# Editing a nanobody against a DUF3108 domain-containing protein

Target, a DUF3108 domain-containing protein from Desulfobacterales: MFLGMHYAPAPAYSKIIPFVPGEKLEYAFRWKNIPAGSVQLEILPVKTFKDEQVYHFVLTAKTNKYIDKLYKVRDRIDAYADISMTRTVHYQKKQRGGRERNEVVAFDWPNNQAQYSNFGQKKEPIAVVDGSFDPLSAFYYSRTMDFEDGGQFECPITNGKKNGVGRLYVVGRETITLADGKTYDTYRLEPELNQFGGVFNKSNDATLQLWVTTDSKRIPVRIHSKVRVGHFIGELVSATGTQ

Starting nanobody (both chains are numbered sequentially): DVQLVESGGGLVQAGGSLRLSCAASGFTFSNYNMYWGRQAPGKGREWVSGIEPGGNRRAYASSVKGRFTISRDNAKNTLYLQMNNLKPEDTALYYCVKTDQPNSLYLGRRNVKGYWGQGTQVTVSS

Predicted starting complex, target first:
């Protein structure tokens, strides 16, 4: 019985949410066709954050033991978005490897502000656009979209240090076969997030493509990133808790 | 009781621009996704663009990508469509649309149900 002040009156419309807590997606990544590591996307149980019910999205990424000798990656992102998928509520990114970070973005929506910190060292809050998502929550928000006739989608994005407009272009529909032989009917998508920091922001040759299933679940099955040092290809190897 | 009144159409040469407006009344405008649709001569109605209540999440048909911009002013209960680099294929009667259907920025051909205004004619000459 959760009749309380966390649950504001619903608007006249609500999104159809194609994912539930317990969903876990696992990806094998290759660099120049060499096994490089893994990524896991998981949705943990809904939790209460400052009187609001939120989804809890988790991304973990790690390099394998051979790539560790060149550059070790041990990253975790925790993103929290309201259960109506209208905005990010909290964001944390931890990097433990060749690069160390403990970044937090705290959102103050009554004042439309976000405050970034790294290892507890706070920067001045910045103004944020109402309805902004962090990049991980924006990815999950994109699964609520309908891609059948193509088009372009725009969404305000922030990393707590700067804001921008995330764009998602629907390129087309195609059937693809992954390295493990499994075949999927997919939409091929081109997200554009160049205005945000990181490796993609310093390269004019960065491209990102995403293949998601055409069914109502919109499961990403292939991720292709072309960066200055070559191609990274991530492919789905396990999907559990999908509904 | 729902009323949607479009304006701003006209005759324009290819490559030109127009800005459409839609005055809305009879409902709480700021609570709803709003849409532009159009109907070309001899064709069915089609979705052009959609915008969420907050005005910051938007979607566009691929045929208008990069040329059209949807916006809204919730204080004035008004929806806008800025149309740039117009082509003869954009010739159509343009409609403002409100729907009671589940919340998606994409209406599609099968989602033509809802409240459609009277429309405003846009004619693009070559």
């Amino acid at each position: 019985m959760f009749l309380g002040m966390h649950y504001a009156p619903a608007p006249a419309y609500s999104k159809i949410i194609p994912f539930v807590p317990g969903e876990k997606l696992e990806y094998a990544f290759r660099w120049k066709n060499i096994p490089a590591g893994s990524v896991q996307l998981e949705i943990l149980p809904v939790k209460t954050f400052k009187d609001e019910q939120v989804y809890h999205f988790v991304l973990t990424a790690k390099t394998n033991k051979y790539i560790d000798k060149l550059y070790k990656v041990r990253d975790r992102i925790d993103a929290y978005a309201d259960i109506s998928m209208t905005r990010t509520v909290h964001y944390q990114k931890k990097q433990r490897g060749g690069r160390e970070r403990n970044e937090v973005v705290a959102f103050d929506w009554p004042n439309n502000q976000a405050q970034y910190s790294n290892f507890g060292q706070k920067k001045e809050p910045i103004a944020v656009v109402d309805g902004s998502f962090d990049p991980l929550s924006a990815f999950y928000y994109s699964r609520t979209m309908d891609f059948e006739d193509g088009g372009q989608f725009e969404c305000p994005i922030t990393n707590g240090k700067k804001n921008g407009v995330g764009r998602l272009y629907v390129v087309g529909r195609e059937t693809i076969t992954l390295a493990d032989g499994k075949t999927y009917d997919t939409y091929r998508l081109e997200p554009e997030l160049n205005q945000f920091g990181g490796v993609f922001n310093k390269s004019n040759d960065a491209t990102l493509q995403l293949w998601v299933t055409t069914d109502s679940k919109r499961i990403p099955v292939r991720i292709h990133s072309k960066v200055r040092v070559g191609h990274f290809i991530g492919e789905l190897v396990s999907a559990t808790g999908t509904q | 009781d729902v009323q949607l009144v479009e304006s701003g159409g006209g005759l324009v040469q290819a490559g030109g621009s127009l800005r459409l407006s839609c005055a809305a009344s009879g409902f709480t405008f700021s609570n709803y996704n709003m849409y532009w649709g159009r109907q070309a001569p001899g064709k069915g109605r089609e979705w052009v663009s959609g915008i969420e209540p907050g005005g910051n999440r938007r979607a566009y048909a691929s045929s208008v990508k990069g040329r059209f911009t949807i916006s809204r002013d919730n204080a004035k209960n008004t929806l806008y469509l800025q149309m740039n680099n117009l082509k003869p294929e954009d010739t159509a009667l343009y409609y403002c649309v409100k729907t009671d259907q589940p919340n998606s920025l994409y209406l599609g051909r099968r989602n033509v149900k809802g409240y459609w205004g009277q429309g405003t004619q846009v004619t693009v000459s070559s």

All structures and binding effects here are computed predictions, and none has been measured.

## Contacts across the CDR loops

The first mutant changes the binder's CDR3: Asp100 to Glu, Asn103 to His and Arg110 to Lys. Asp100 grazes target Tyr13, Asn103 lies against target Tyr13 and Ser14 with a backbone hydrogen bond to the latter, and Arg110 forms a salt bridge with target Glu148. Provided these edits are present, the binder's hold is predicted to tighten, so this becomes the current lead. Glu100 and His103 make no steady contact and Lys110 only brushes target Asp146 and Glu148, leaving the gain unexplained.

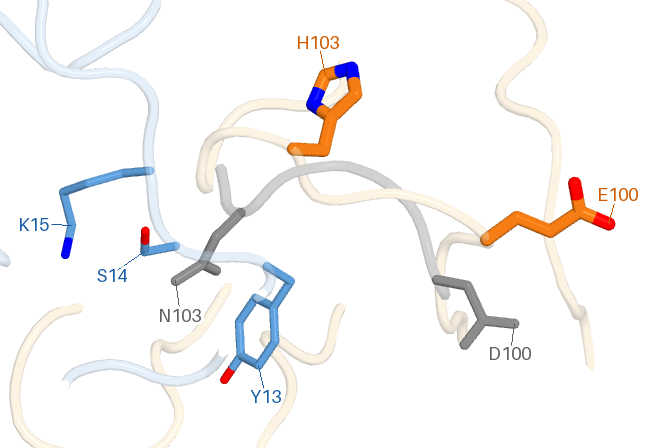
Asn103 to His and Asp100 to Glu near target Tyr13, Ser14 and Lys15, with old side chains gray, new ones orange and target residues blue. Each close-up shows one of several predicted models, with close polar atoms joined by dashes; the text counts only contacts that most of the models share.

Next come Asn56 to His and Arg58 to Tyr in CDR2, with Lys110 to Ile. Asn56 rests on target Val129 and Pro156 and hydrogen-bonds to the backbone of target Asp130. Arg58 holds target Glu154 by both a backbone hydrogen bond and a salt bridge. Once these edits are in the sequence, predicted affinity is far lower. No reliable pose emerges; disturbed CDR2 contacts are a plausible cause, but no single edit can be blamed.

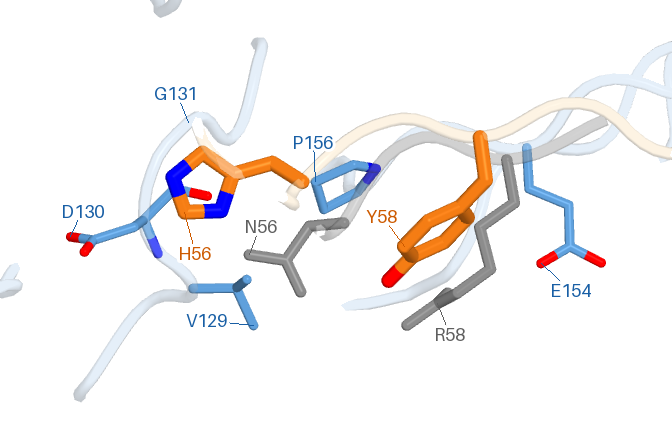
Asn56 to His and Arg58 to Tyr beside target Val129, Asp130, Glu154 and Pro156.

Another mutant combines Arg57 to Met, Arg58 to His and Tyr106 to Trp. Arg57 lies among target Thr86, Phe133, Tyr141 and Cys155, hydrogen-bonding to the backbones of Thr86 and Gly131. Arg58 pairs with target Glu154, while Tyr106 touches target Asp146 and Glu148 and bonds to the latter's backbone. What these edits produce is much weaker predicted binding. The binder cannot be placed with confidence, perhaps because methionine cannot supply Arg57's hydrogen bonds and histidine lacks Arg58's reach and dependable charge.

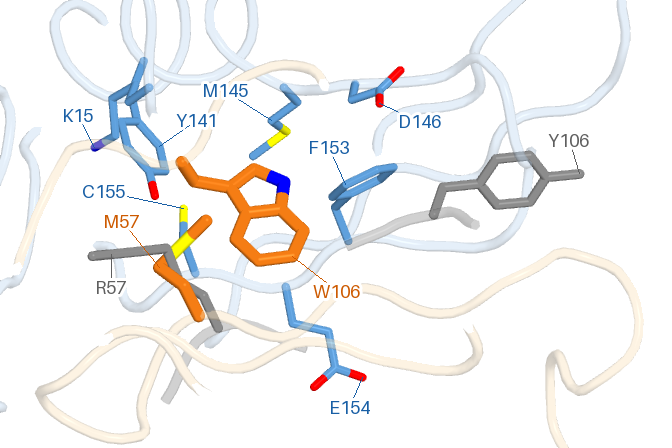
Arg57 to Met and Tyr106 to Trp, with target Tyr141, Asp146, Phe153 and Cys155.

Tyr32 to Asp in CDR1 comes with Pro102 to Phe and Gly108 to Met. Tyr32 skims target Tyr13, Pro102 rests against it, and Gly108 has no steady partner. With all three present, the modelled hold loosens sharply. The pose shifts, Phe102 still meets Tyr13, and the other two make no lasting contact. Replacing a proline and a glycine may upset the shape of CDR3.

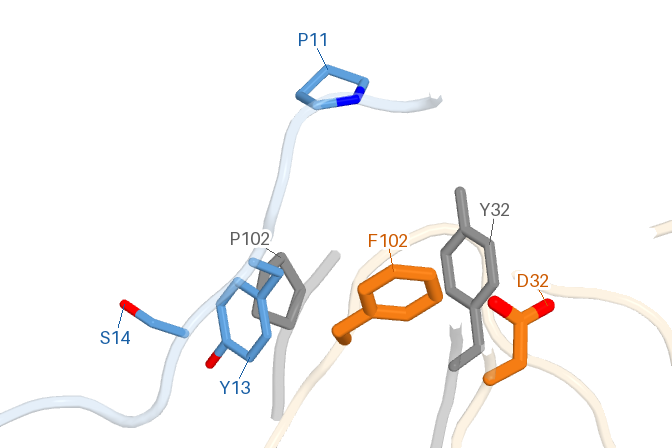
Pro102 to Phe and Tyr32 to Asp near target Pro11, Tyr13 and Ser14.

## The middle of CDR3 and position 52

Tyr106 to Phe removes just a hydroxyl from the binder ring beside target Asp146 and Glu148. Once it is in the sequence, computed affinity is higher, and the edit joins the current lead. The hydrogen bond to Glu148 goes, but the ring now contacts target Met145, Asp146, Gly151, Gln152 and Phe153. Without its polar tip, it probably settles more easily into this partly hydrophobic patch.

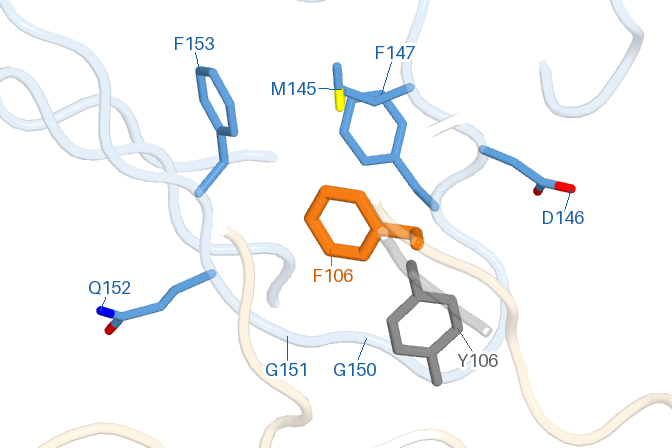
Tyr106 to Phe among target Met145, Asp146, Gly151, Gln152 and Phe153.

Glu52 to Gln neutralizes a CDR2 residue that forms a salt bridge with target Lys15 and a hydrogen bond with target Tyr141. The predicted result is far weaker binding. Gln52 keeps the hydrogen bond, but the salt bridge disappears and the pose moves. Since the two side chains are similar in size, the negative charge seems to matter.

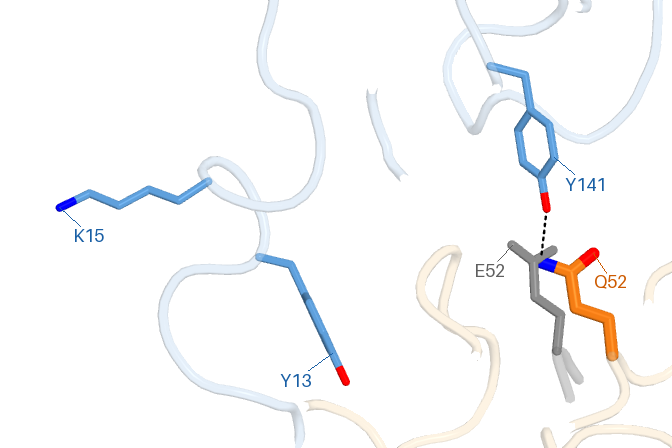
Glu52 to Gln with target Tyr13, Lys15 and Tyr141.

Phe106 to Gly removes the ring lying along target Met145, Asp146 and Gly151 through Phe153. Provided this edit is present, the hold is expected to tighten, and the mutant becomes the current lead. Gly106 only grazes target Ile16 and Thr144, but the binder repositions, bringing its Leu105 onto target Ile17 and Met85. Phenylalanine may have suited the earlier arrangement, while glycine lets the loop find another.

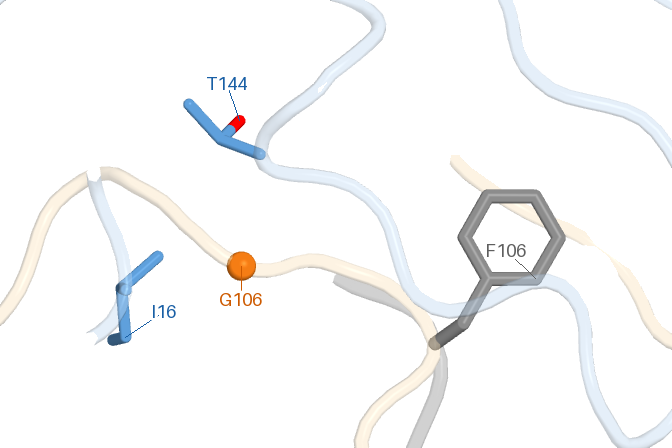
Phe106 to Gly near target Ile16 and Thr144, with the old binder laid onto the new pose.

Lys113 to Pro alters a CDR3 residue with no steady target contact. With it in the sequence, predicted affinity is essentially unchanged, and the current lead stays. Proline makes no contact either, consistent with a position outside the interface.

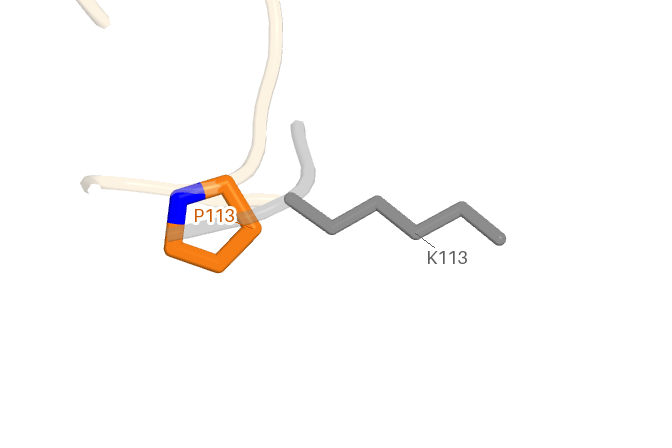
Lys113 to Pro, with no target residue close enough to draw.

The next edits are Glu52 to Asp, Asn56 to Ser and Leu105 to Phe. Glu52 bonds to and rests on target Tyr141, Asn56 touches target Val129, Asp130 and Pro156, and Leu105 sits among target Ile16, Ile17, Met85, Tyr141 and Thr144. What they produce is weaker modelled binding. Asp52 loses steady contact, Ser56 keeps only Pro156, and Phe105 trades Met85 for target Ser84. The shorter CDR2 side chains may fall short of their partners, though none is tested alone.

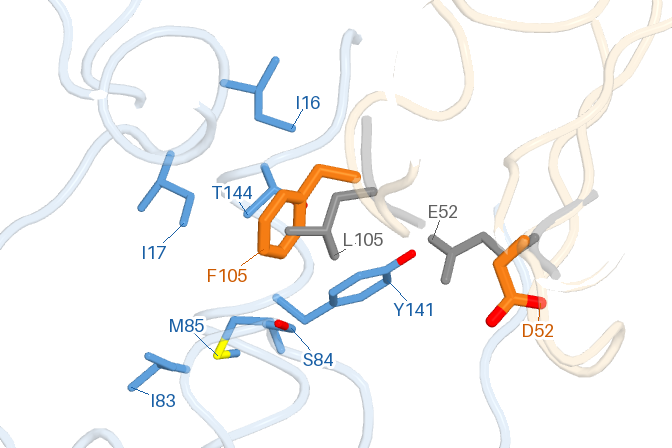
Leu105 to Phe and Glu52 to Asp, with target Ile16, Ile17, Ser84, Met85 and Tyr141.

Leu107 to Gly strips a binder residue that leans on target Phe153 and shares a backbone hydrogen bond with target Asp146. With this edit present, the predicted hold tightens, making a new current lead. The pose shifts again: Gly107 bonds backbone to backbone with target Asp149, and binder Glu52 and Pro53 gain contact with target Tyr13. Added flexibility probably helps the main chain fit this acidic target loop.

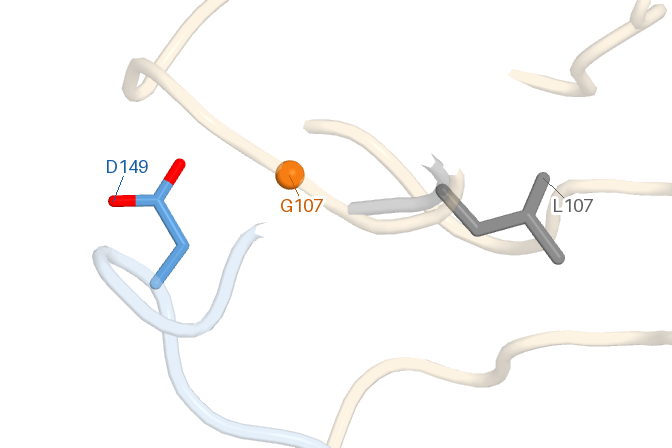
Leu107 to Gly beside target Asp149, with the old binder laid onto the new pose.

## CDR2 and its neighbors

Asn31 to Ser, Glu52 to Asn and Arg57 to Lys come together. Asn31 touches target Ala12, Glu52 hydrogen-bonds to target Tyr13 and Tyr141, and Arg57 occupies its pocket by target Phe133. Once they are in the sequence, expected affinity is far lower. Ser31 and Asn52 lose steady contact while Lys57 keeps most of arginine's, which suggests the trouble lies with the first two.

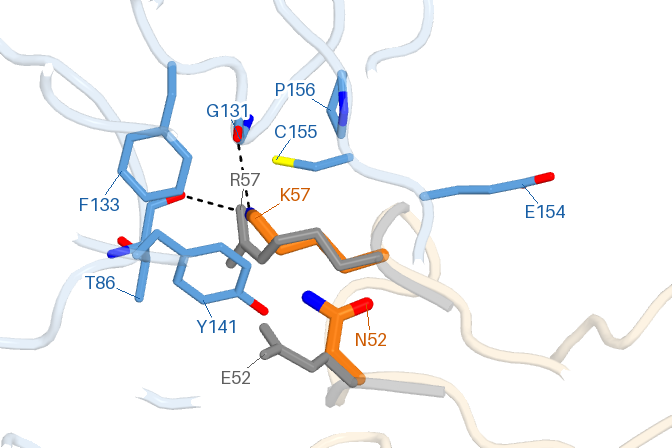
Arg57 to Lys and Glu52 to Asn, with target Thr86, Gly131, Phe133 and Tyr141.

Arg58 to Tyr now appears alone, at the binder residue paired with target Glu154. What it produces is much weaker predicted binding. Tyrosine keeps the backbone hydrogen bond and lies against Glu154, but cannot form the salt bridge. That charge pair therefore looks important, and its loss may have contributed in both earlier mutants that replaced Arg58.

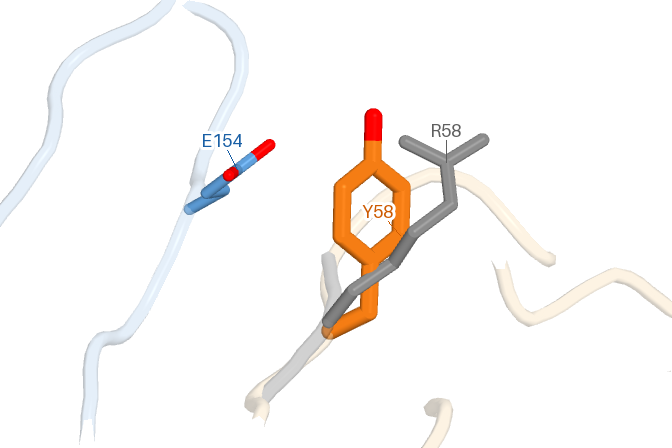
Arg58 to Tyr beside target Glu154.

Arg57 to Lys is also tried alone, where arginine bonds to the backbones of target Thr86 and Gly131, near the like charge of target Lys15. With lysine present, the modelled hold stays about the same, and the current lead is kept. Lys57 retains both bonds and the packing against target Phe133, Tyr141 and Cys155. Either long, positive hydrogen-bond donor appears to serve.

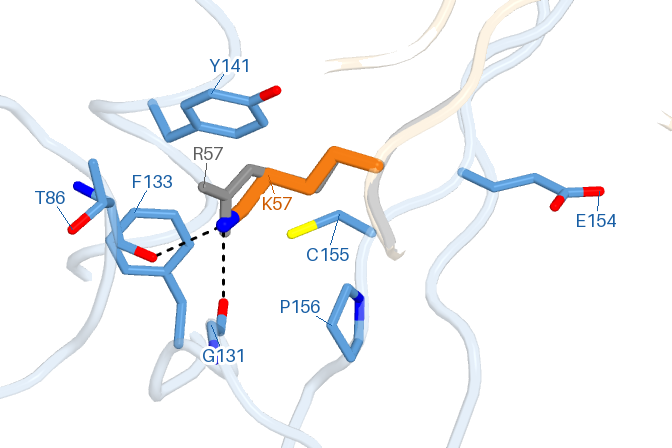
Arg57 to Lys among target Thr86, Gly131, Phe133, Tyr141 and Cys155.

Glu52 to Leu, His103 to Phe and Gly107 to Asn follow. Glu52 bonds to target Tyr13 and Tyr141, while His103 and Gly107 make backbone bonds with target Ser14 and Asp149, respectively. With these edits in the sequence, computed affinity falls steeply. There is no dependable pose to inspect. Leucine cannot make glutamate's hydrogen bonds and asparagine may restrict the loop, but their effects cannot be separated.

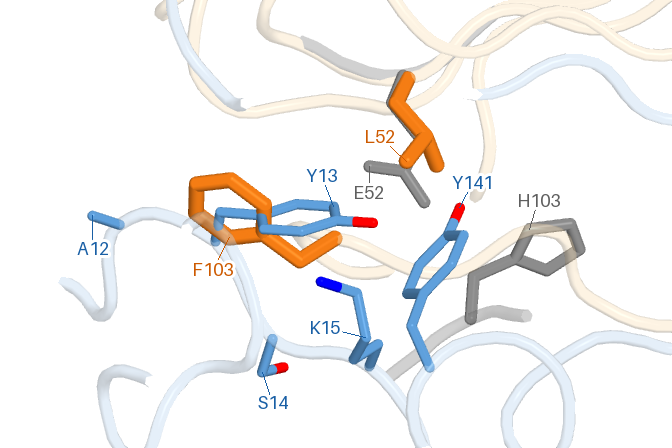
His103 to Phe and Glu52 to Leu near target Tyr13, Ser14 and Tyr141, with the mutant laid onto the earlier design's pose.

## The far side of CDR3 and the base of CDR2

Lys110 to Arg restores the starting residue where the binder's backbone now bonds to target Asp149. The predicted result is roughly unaltered binding, so lysine stays. Arg110 lies against target Ile16 instead, apparently an even trade.

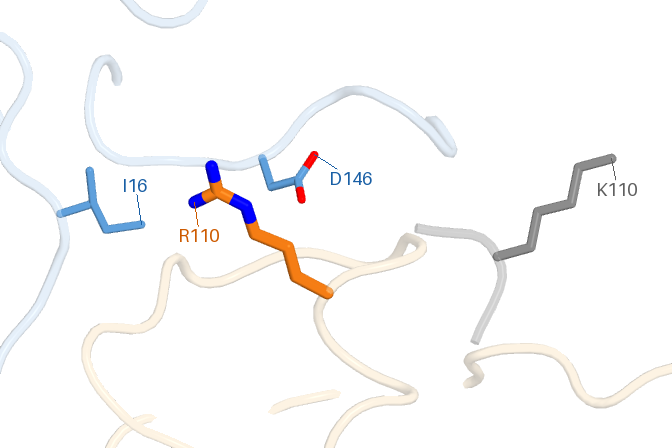
Lys110 to Arg with target Ile16 and Asp146, the old binder laid onto the new pose.

Arg109 to Gly changes another binder residue whose backbone bonds to target Asp149. Provided glycine is present, the hold is predicted to remain much the same, and the edit is not carried forward. Gly109 only brushes Asp149, suggesting that neither this bond nor the arginine side chain is essential.

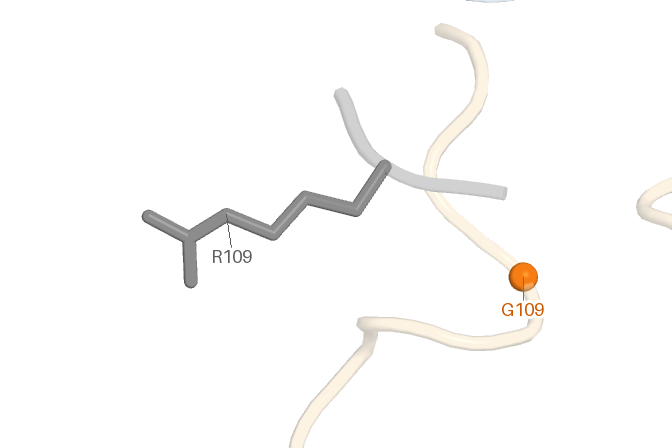
Arg109 to Gly, with the old binder laid onto the new pose and no target residue close enough to draw.

Glu52 to Lys reverses the charge of the binder residue bonded to target Tyr13 and Tyr141. Once it is in the sequence, predicted affinity is far lower. No trustworthy pose is found. Repulsion from target Lys15 and the loss of a hydrogen-bond acceptor are likely reasons.

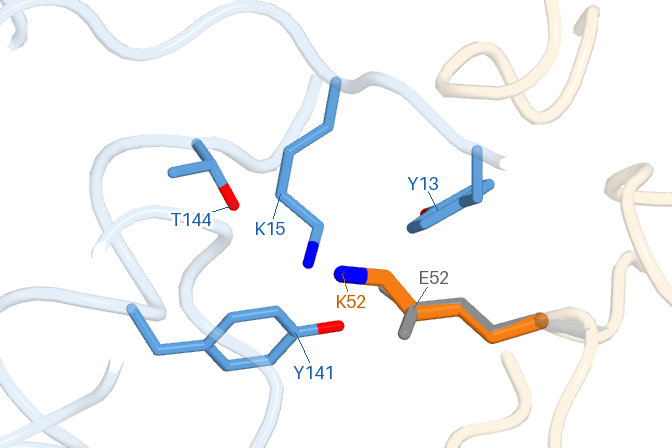
Glu52 to Lys near target Tyr13, Lys15 and Tyr141, with the mutant laid onto the earlier design's pose.

## What the predictions favor

The best design carries Glu100, His103, Gly106, Gly107 and Lys110. It is predicted to bind far better than the start, with a confidently modelled interface.

Final sequence: DVQLVESGGGLVQAGGSLRLSCAASGFTFSNYNMYWGRQAPGKGREWVSGIEPGGNRRAYASSVKGRFTISRDNAKNTLYLQMNNLKPEDTALYYCVKTEQPHSLGGGRKNVKGYWGQGTQVTVSS

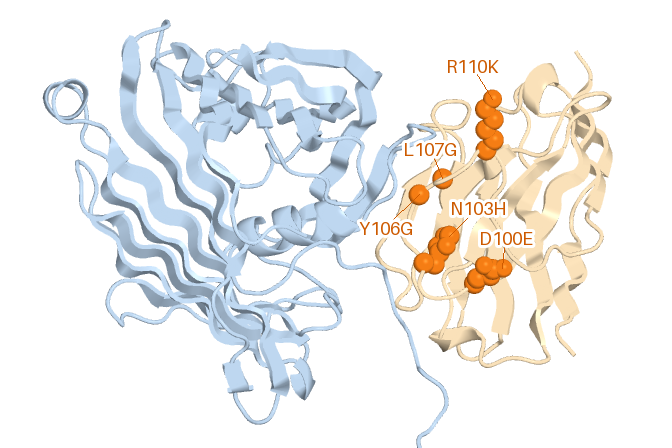
The final complex, with the target pale blue, the binder pale orange and side chains that differ from the start as orange spheres.

The predictions favor keeping the binder's CDR2 anchors. Position 52 wants glutamate, with the reach and charge to meet target Tyr13 and Tyr141 near Lys15; every mutant replacing it fares worse. Position 58 wants arginine opposite target Glu154. Position 57 accepts arginine or lysine, reaching past target Phe133 to the backbones of Thr86 and Gly131. Binder Asn56 also makes steady contacts, though it is never edited alone.

In CDR3, the predictions favor glycines at 106 and 107, which seem to let the main chain bond along the target loop bearing Asp146 and Asp149, while binder residues 101 to 103 meet target Ala12 through Ile16. Positions 109, 110 and 113 tolerate the single edits tried. The changes to avoid are neutralizing or reversing the charge at 52, giving up the salt bridge at 58, and returning bulky side chains to 106 and 107.